The target is the cupin domain-containing protein from Tistrella.

Target sequence: MPAISLAAARAALDASSCDPTPPDGQQRPHILGHLGMGGAPQRHMLGVIRIPAGATTGFVERHDGGDELLLILAGRLVFTVHAPDGGAETVALGAGDLLLIPRGYAHGADILEDVEILFLTPEHGNTAWSDDPAHPPRH

Starting binder sequence: PLLPYQMVFLTVKGTTEEEIKEEIMEYLRADLQEKFGGDKPIEITLQSFKLSKDKSEAYVYIIVKDADGKDKKMLILFFLEYQ

A model of the two together, with the target as the first chain:
């Protein structure tokens, strides 16, 4: 099994060129590998990303292909998750915090200080959208 | 990850921009009908389509009118592989 240096993976985000540049200047994720989970129908992506303050406001994501794990490596954010019954829970997070996001739960985040995140996300079944008129996607 | 866009890995047969765009739109129509359609057809409006020079990636901006008539704005980054 190959070992992965987290410090090296994070440093690679500085060298990640912008060709093609992601919309709104957000850096492209650095994918480290693809993991088969025993009994799961599909693989997960293991990777790191840096997300500037304000970049995700108004966006919602959902992962129908499996659960998601996020480890906050740096920065600060406010995370919101929407329960199937319509409730919403909001929590402030920073470096060292983990998020366990169940399959099918819509969620979003307001980035307060640029964050770096280690993610384990399903390869397929992912959806991201905005229906907030105050924060339309920029392209 | 917490992205303002969606990543999609797609294998395509086409080699021209027009062929690649049509394959992408065919994929999106099927995928988003399943995700947002319920028992009614969705409507997808293509707002912009940008293909990288080496044709390895495409950025696609769409507006989807879901089954309830609500507009969802979506930005999708496609990673393209060729048959």

Nothing here was measured at the bench: the structures and the effects of every mutation are computed predictions.

Trial 1 is K35R, on the binder's first helix. Binding strength for the K35R variant seems lower than for the parent sequence, according to the prediction. In the parent, Lys35 reaches the target's Asn126 and Thr127, hydrogen-bonding to the backbone of the first and to the second, and lying against Thr127. The model does not place Arg35 with any confidence, so its new contacts can't be read. Arginine keeps the positive charge, which suggests that charge alone is not what this spot needs; the bulkier head group may simply fit less well. Lys35 stays.

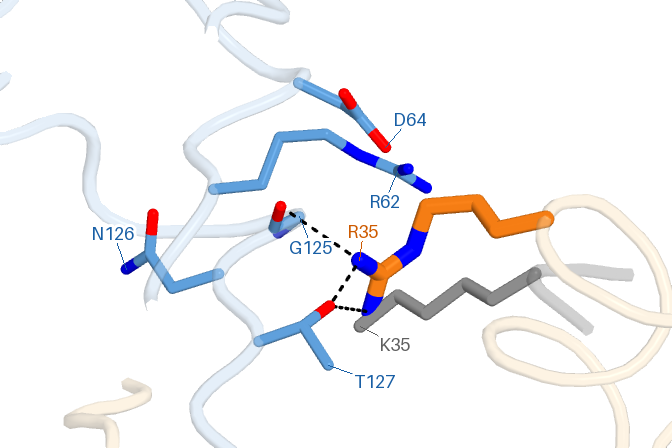
Close-up of K35R, with the old side chain in gray, the new one in orange and target residues, including Asn126 and Thr127, in blue. Throughout, dashed lines are the polar contacts of just the one model drawn; only those that persist from model to model count as bonds in the text.

Trial 2 is P1H, in the loop that opens the binder. The interaction made by the P1H variant is predicted to keep the strength of the parent sequence. Pro1 rests on the target's Phe119 and Thr121. His1 still covers Phe119 but no longer Thr121, while its backbone picks up hydrogen bonds to Glu61 and Glu68. Nearby, the backbone of the binder's Leu2 also bonds to Glu61, and Leu3 now meets Pro29. These gains may do no more than offset the lost packing. The parent is unchanged, with proline at position 1.

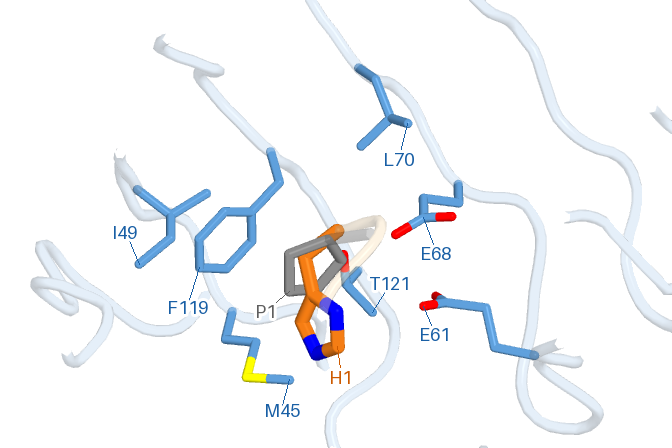
Close-up of P1H beside the target's Glu61, Glu68, Phe119 and Thr121.

Trial 3 returns to the helix with K35N. Upon K35N, the complex with the target is expected to form less readily than with the parent sequence. The lysine being replaced is the one that bonds to the Asn126 backbone and to Thr127. As with arginine, the new side chain has no reliable modelled position. Asparagine is polar but shorter and uncharged, so it probably cannot stand in for lysine's long reach. The parent keeps Lys35.

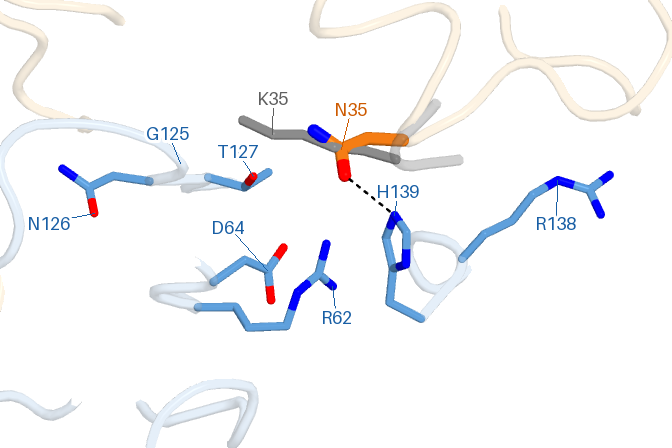
Close-up of K35N near the target's Arg62, Asn126 and Thr127.

Trial 4 is L75H, on the binder's fourth strand. Once L75H is made, the binder is predicted to grip the target about as tightly as the parent sequence does. Leu75 sits against the target's Pro23. His75 leaves that proline and lies against Phe59 and Pro137 instead. Histidine's ring is large enough to make packing contacts of its own, which may be why the exchange costs so little. With no predicted gain, the mutation is not carried forward.

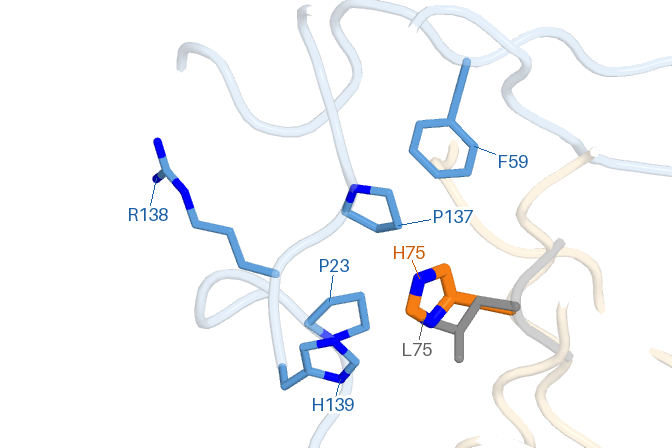
Close-up of L75H with the target's Pro23, Phe59 and Pro137.

Trial 5 is K73Y, also on the fourth strand. Versus the parent sequence, the K73Y variant is probably the stronger binder, as modelled. Lys73 has a backbone-to-backbone hydrogen bond with the target's Ser130, and its side chain touches Pro137. Tyr73 keeps the backbone bond and spreads over Ser130, Asp132, Pro133, Pro136 and Pro137. Aromatic rings tend to pack well on prolines, so this patch plausibly suits tyrosine better than lysine. Small shifts follow elsewhere: Ser52 meets Pro20, and Leu75, rather than Pro4, now touches Gln26. K73Y joins the parent sequence.

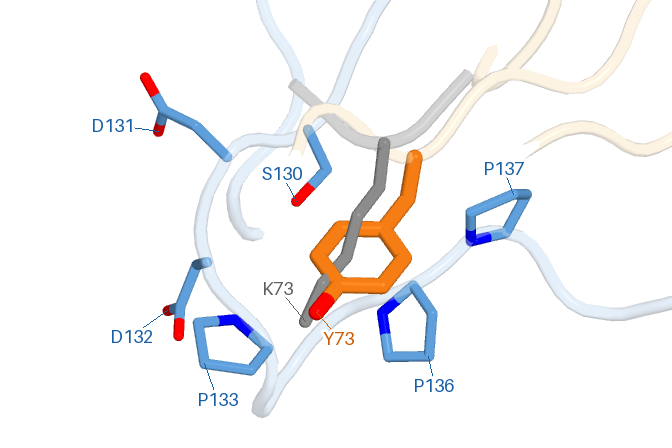
Close-up of K73Y across the target's Ser130, Asp132, Pro133, Pro136 and Pro137.

Trial 6 is F9L, on the binder's first strand. Binding strength for the F9L variant seems higher than for the parent sequence, again by prediction. Phe9 lies against the target's His34, Met45 and Glu123, whereas Leu9 has no lasting contact with the target at all. Away from the mutation, the binder's Tyr59 gains a hydrogen bond to Arg28, while both Tyr59 and Ser52 let go of Pro20. The local contacts don't explain an improvement, and the new bond at Tyr59 is at best a partial clue. F9L is carried forward all the same, so the parent now has Leu9 and Tyr73.

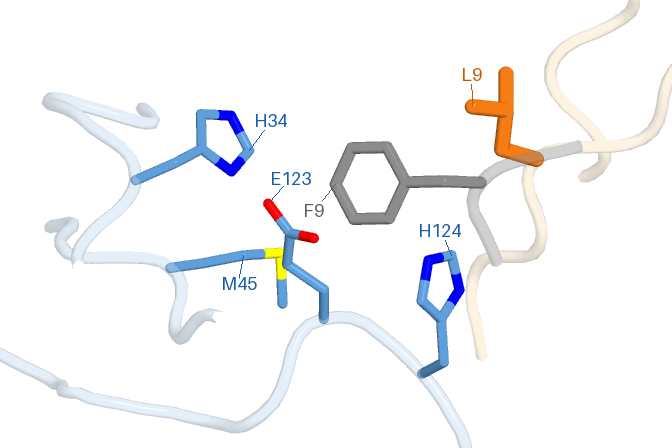
Close-up of F9L near the target's His34, Met45 and Glu123.

Trial 7 is K35Y, on the first helix. The interaction made by the K35Y variant is predicted to lose a great deal of strength against the parent sequence. In this parent, Lys35 hydrogen-bonds to the target's Thr127 and packs on it. Tyr35 bonds to Arg62 instead and lies against Arg62, Thr127 and Trp129. That is more packing, yet the outcome is much worse. The lysine's bond to Thr127 is gone, as is the distant one between the binder's Tyr59 and Arg28, and either loss may contribute. Lys35 remains in the parent.

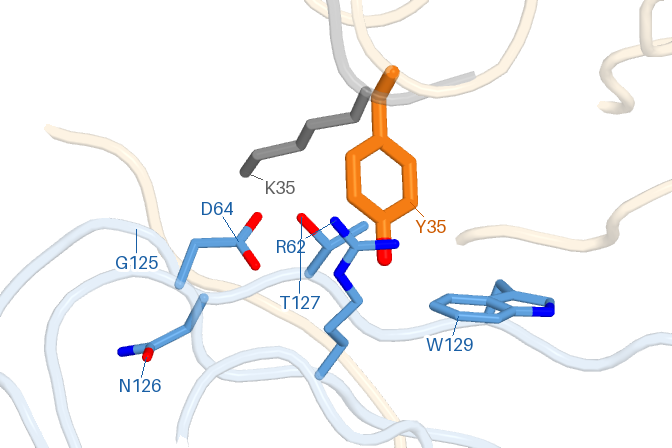
Close-up of K35Y among the target's Arg62, Thr127 and Trp129.

Trial 8 is Y5H, in the opening loop. Upon Y5H, the complex with the target is expected to form less readily than with the parent sequence. Tyr5 packs on the target's Gln26 and hydrogen-bonds to the backbone of Gln27. His5 stays with Gln26, both packing on it and bonding to it, but gives up Gln27. Leu2 gains a backbone bond to Glu61 and Tyr59 touches Pro20, though neither rescues the prediction. Histidine's smaller side chain probably can't cover both glutamines as tyrosine does. Tyr5 stays.

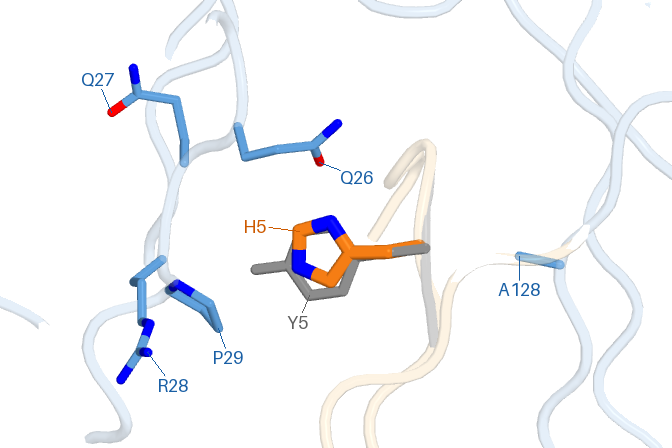
Close-up of Y5H with the target's Gln26 and Gln27.

Trial 9 is K72S, on the fourth strand. Once K72S is made, the binder is predicted to grip the target far more loosely than the parent sequence does. Lys72 lies along the target's Trp129 and forms a salt bridge with Asp131. Ser72 still touches the tryptophan and hydrogen-bonds to the aspartate, but it carries no charge. The binder's Lys70 moves in to make its own salt bridge with Asp131, apparently without making up the difference. Tyr59 also loses its bond to Arg28, and Tyr73 its contact with Asp132. A short, neutral side chain seems a poor replacement here, and Lys72 is retained.

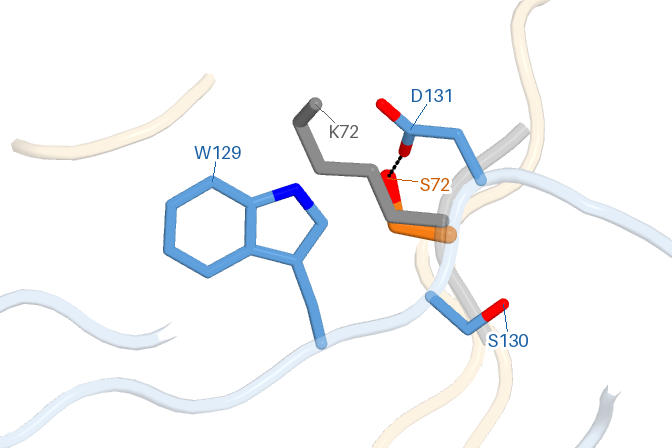
Close-up of K72S at the target's Trp129 and Asp131.

Trial 10 is E57Y, on the binder's third strand. Versus the parent sequence, the E57Y variant is probably the weaker binder, as modelled. Glu57 forms a salt bridge with the target's Arg28. Tyr57 packs on Asp19, Pro20 and Arg28 and hydrogen-bonds to the backbone of Asp19. Several contacts appear in the opening loop too, with Leu2 bonding to Glu61, Leu3 meeting Ile51 and Pro4 meeting Ala55, while Tyr59 loses its bond to Arg28. The likeliest cost is the lost pairing of opposite charges. The parent keeps Glu57.

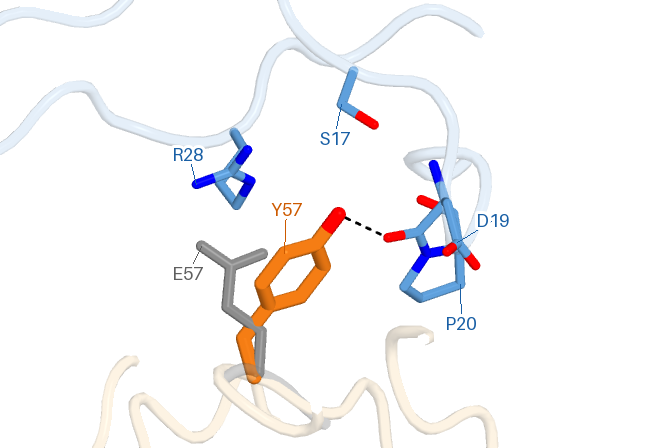
Close-up of E57Y near the target's Asp19, Pro20 and Arg28, with the old binder laid onto the new pose.

Trial 11 combines three mutations, P1M/L9F/L77I, in the opening loop, the first strand and the fourth strand. Binding strength for the P1M/L9F/L77I variant seems higher than for the parent sequence, by prediction. Met1 keeps Pro1's contacts with the target's Phe119 and Thr121, adds Pro29 and Met45, and gains a backbone hydrogen bond to Glu68. Phe9, restored in place of leucine, packs on Met45 again. Residue 77 goes from a faint brush with Arg28 to no steady contact. Elsewhere, Leu2 bonds to Glu61 through its backbone and Gln6 packs on Asn126. Methionine's long, greasy side chain suits this hydrophobic patch, but the mutations came together, so none can claim the gain. All three enter the parent.

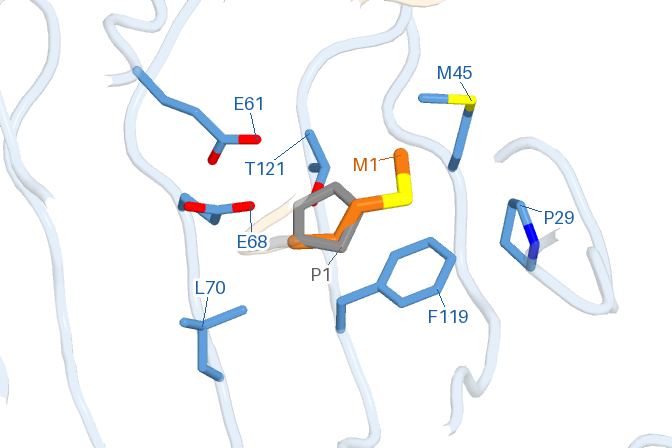
Close-up of P1M with the target's Pro29, Met45, Glu68, Phe119 and Thr121.

Trial 12 is Y59L, on the third strand. The interaction made by the Y59L variant is predicted to lose strength against the parent sequence. Tyr59 lies over the target's Pro20 and Pro22; Leu59 holds on to Pro20 only. Pro4 picks up Ala55 and Thr56, and Tyr73 trades Asp132 for Pro137. Leucine is hydrophobic but smaller, with no aromatic ring, and probably covers this proline-rich stretch less fully. Tyr59 stays in the parent.

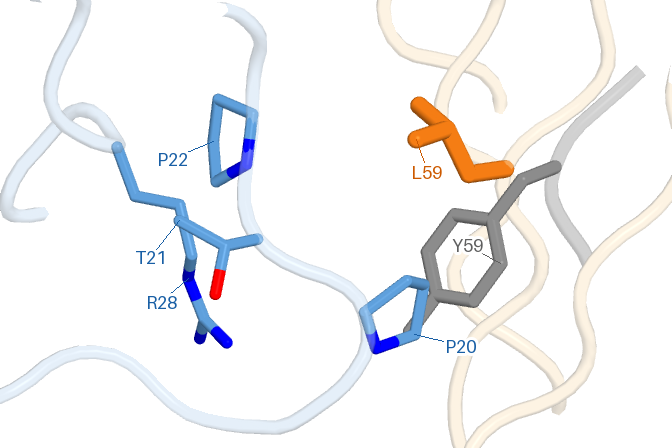
Close-up of Y59L against the target's Pro20 and Pro22.

Trial 13 is L75V, on the fourth strand. Upon L75V, the complex with the target is expected to form less readily than with the parent sequence. Leu75 packs on the target's Pro23 and Pro137, and Val75 touches the same two residues. Next door, Tyr73 gains Pro137 but gives up Asp132 and Pro136. Valine is the smaller side chain and may fill the space between the prolines less well, whereas the larger histidine of L75H came out level in the earlier parent. Leu75 is kept.

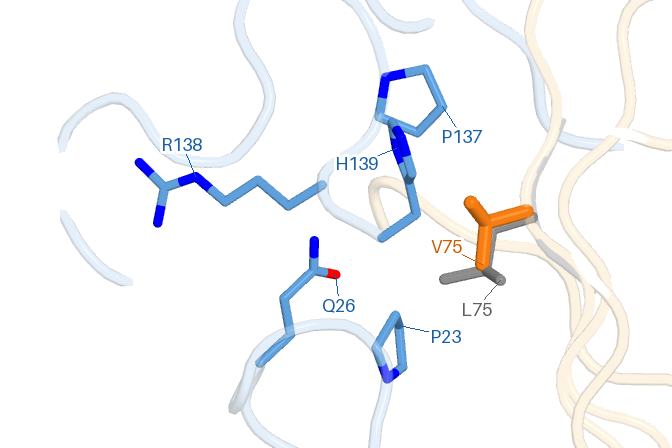
Close-up of L75V between the target's Pro23 and Pro137.

Trial 14 is E57Y once more, now in the updated parent. Once E57Y is made, the binder is predicted to grip the target more loosely than the parent sequence does. Glu57 again pairs with the target's Arg28, and Tyr57 packs on Asp19 and Pro20 instead. The same direction in two different parents strengthens the inference that an acid facing Arg28 is worth more than extra aromatic packing. Glu57 stays.

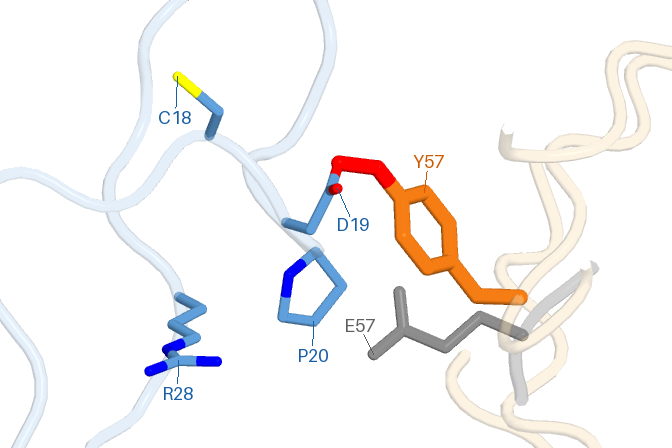
Close-up of E57Y near the target's Asp19, Pro20 and Arg28.

Trial 15 is K13S, in a binder loop. Versus the parent sequence, the K13S variant is probably an equally good binder, as modelled. Neither Lys13 nor Ser13 makes a steady contact with the target, so swapping a long charged side chain for a small polar one changes little at the interface. The mutation isn't adopted.

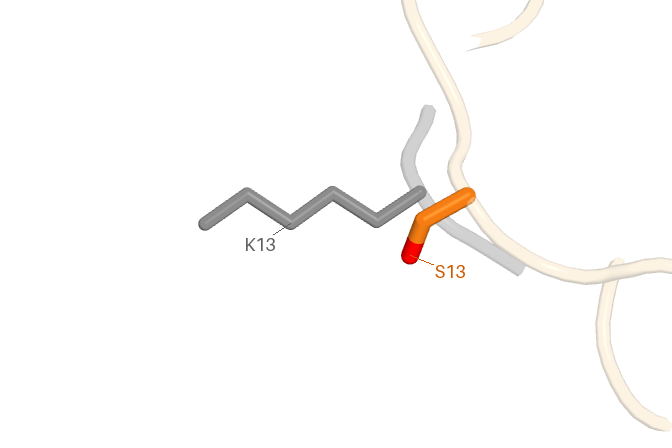
Close-up of K13S, where no target residue is close enough to be drawn.

Trial 16 combines P4L/Y5V/K72V, two neighbors in the opening loop and one residue on the fourth strand. Binding strength for the P4L/Y5V/K72V variant seems far lower than for the parent sequence, by prediction. Pro4 packs on the target's Phe59, while Leu4 shifts to Gln26. Val5 loses Tyr5's hydrogen bond to the Gln27 backbone and only grazes its surroundings. Val72 still lies on Trp129 but cannot form the salt bridge with Asp131. Met7 meets Met45 and Phe9 meets His34, without compensating. Losing both polar links probably hurts, though the shares can't be separated. None of the three is carried forward.

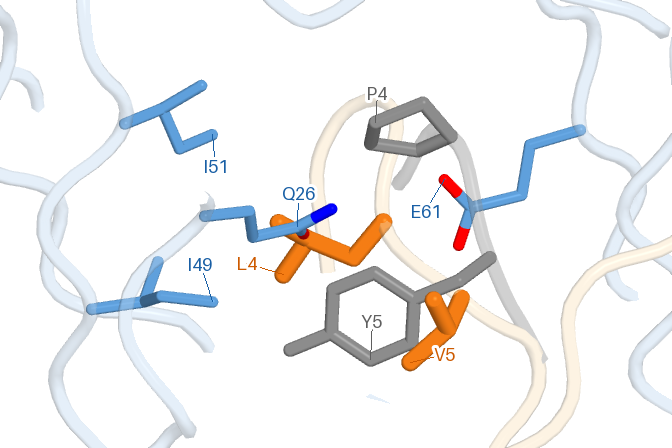
Close-up of P4L and Y5V near the target's Gln26, Ile49, Ile51 and Glu61, with the old binder laid onto the new pose.

The best design overall is the parent that emerged from trial 11. It differs from the start by P1M, K73Y and L77I, with Phe9 back in place, and it is predicted to bind far more strongly than the starting binder.

Final binder sequence: MLLPYQMVFLTVKGTTEEEIKEEIMEYLRADLQEKFGGDKPIEITLQSFKLSKDKSEAYVYIIVKDADGKDKYMLIIFFLEYQ

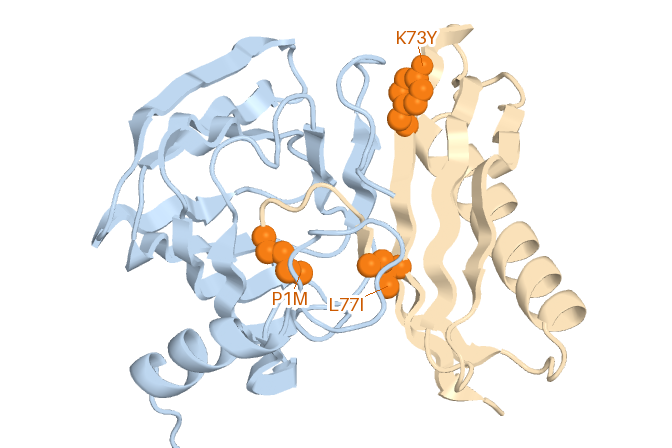
The whole final complex, with the target in pale blue, the binder in pale orange and the side chains that differ from the start as orange spheres.

What does this target want from a binder? The predictions favor charged side chains at three points. Position 35 wants lysine, beside Asn126 and Thr127; arginine, asparagine and tyrosine all do worse. Position 72 also favors lysine, which can lie on Trp129 and pair with Asp131; serine is much worse, and valine is part of a combination that fails just as badly. Position 57 wants an acid facing Arg28.

The target's prolines call for broad side chains. Tyrosine is favored at position 73, over Pro133 and Pro136, and at position 59, over Pro20 and Pro22. Leucine serves well at position 75, where histidine is about equal and valine is worse. Tyrosine at position 5 is favored over histidine for holding both Gln26 and Gln27.

Other positions are less settled. Position 1 tolerates proline or histidine, and methionine there looks promising beside Phe119 and Met45, but it was only tried in company. Position 9 is ambiguous: leucine helped in one parent, yet phenylalanine returned as part of a later gain. Position 13 appears free to vary. Leu2, Leu3, Gln6 and Phe36 also touch the target, but were never varied, so their importance remains a guess.

The main things to avoid are giving up a charge that pairs with Arg28 or Asp131, and shrinking the side chains that cover the prolines. New contacts alone are no guarantee: several variants gained some and were still predicted to bind less well.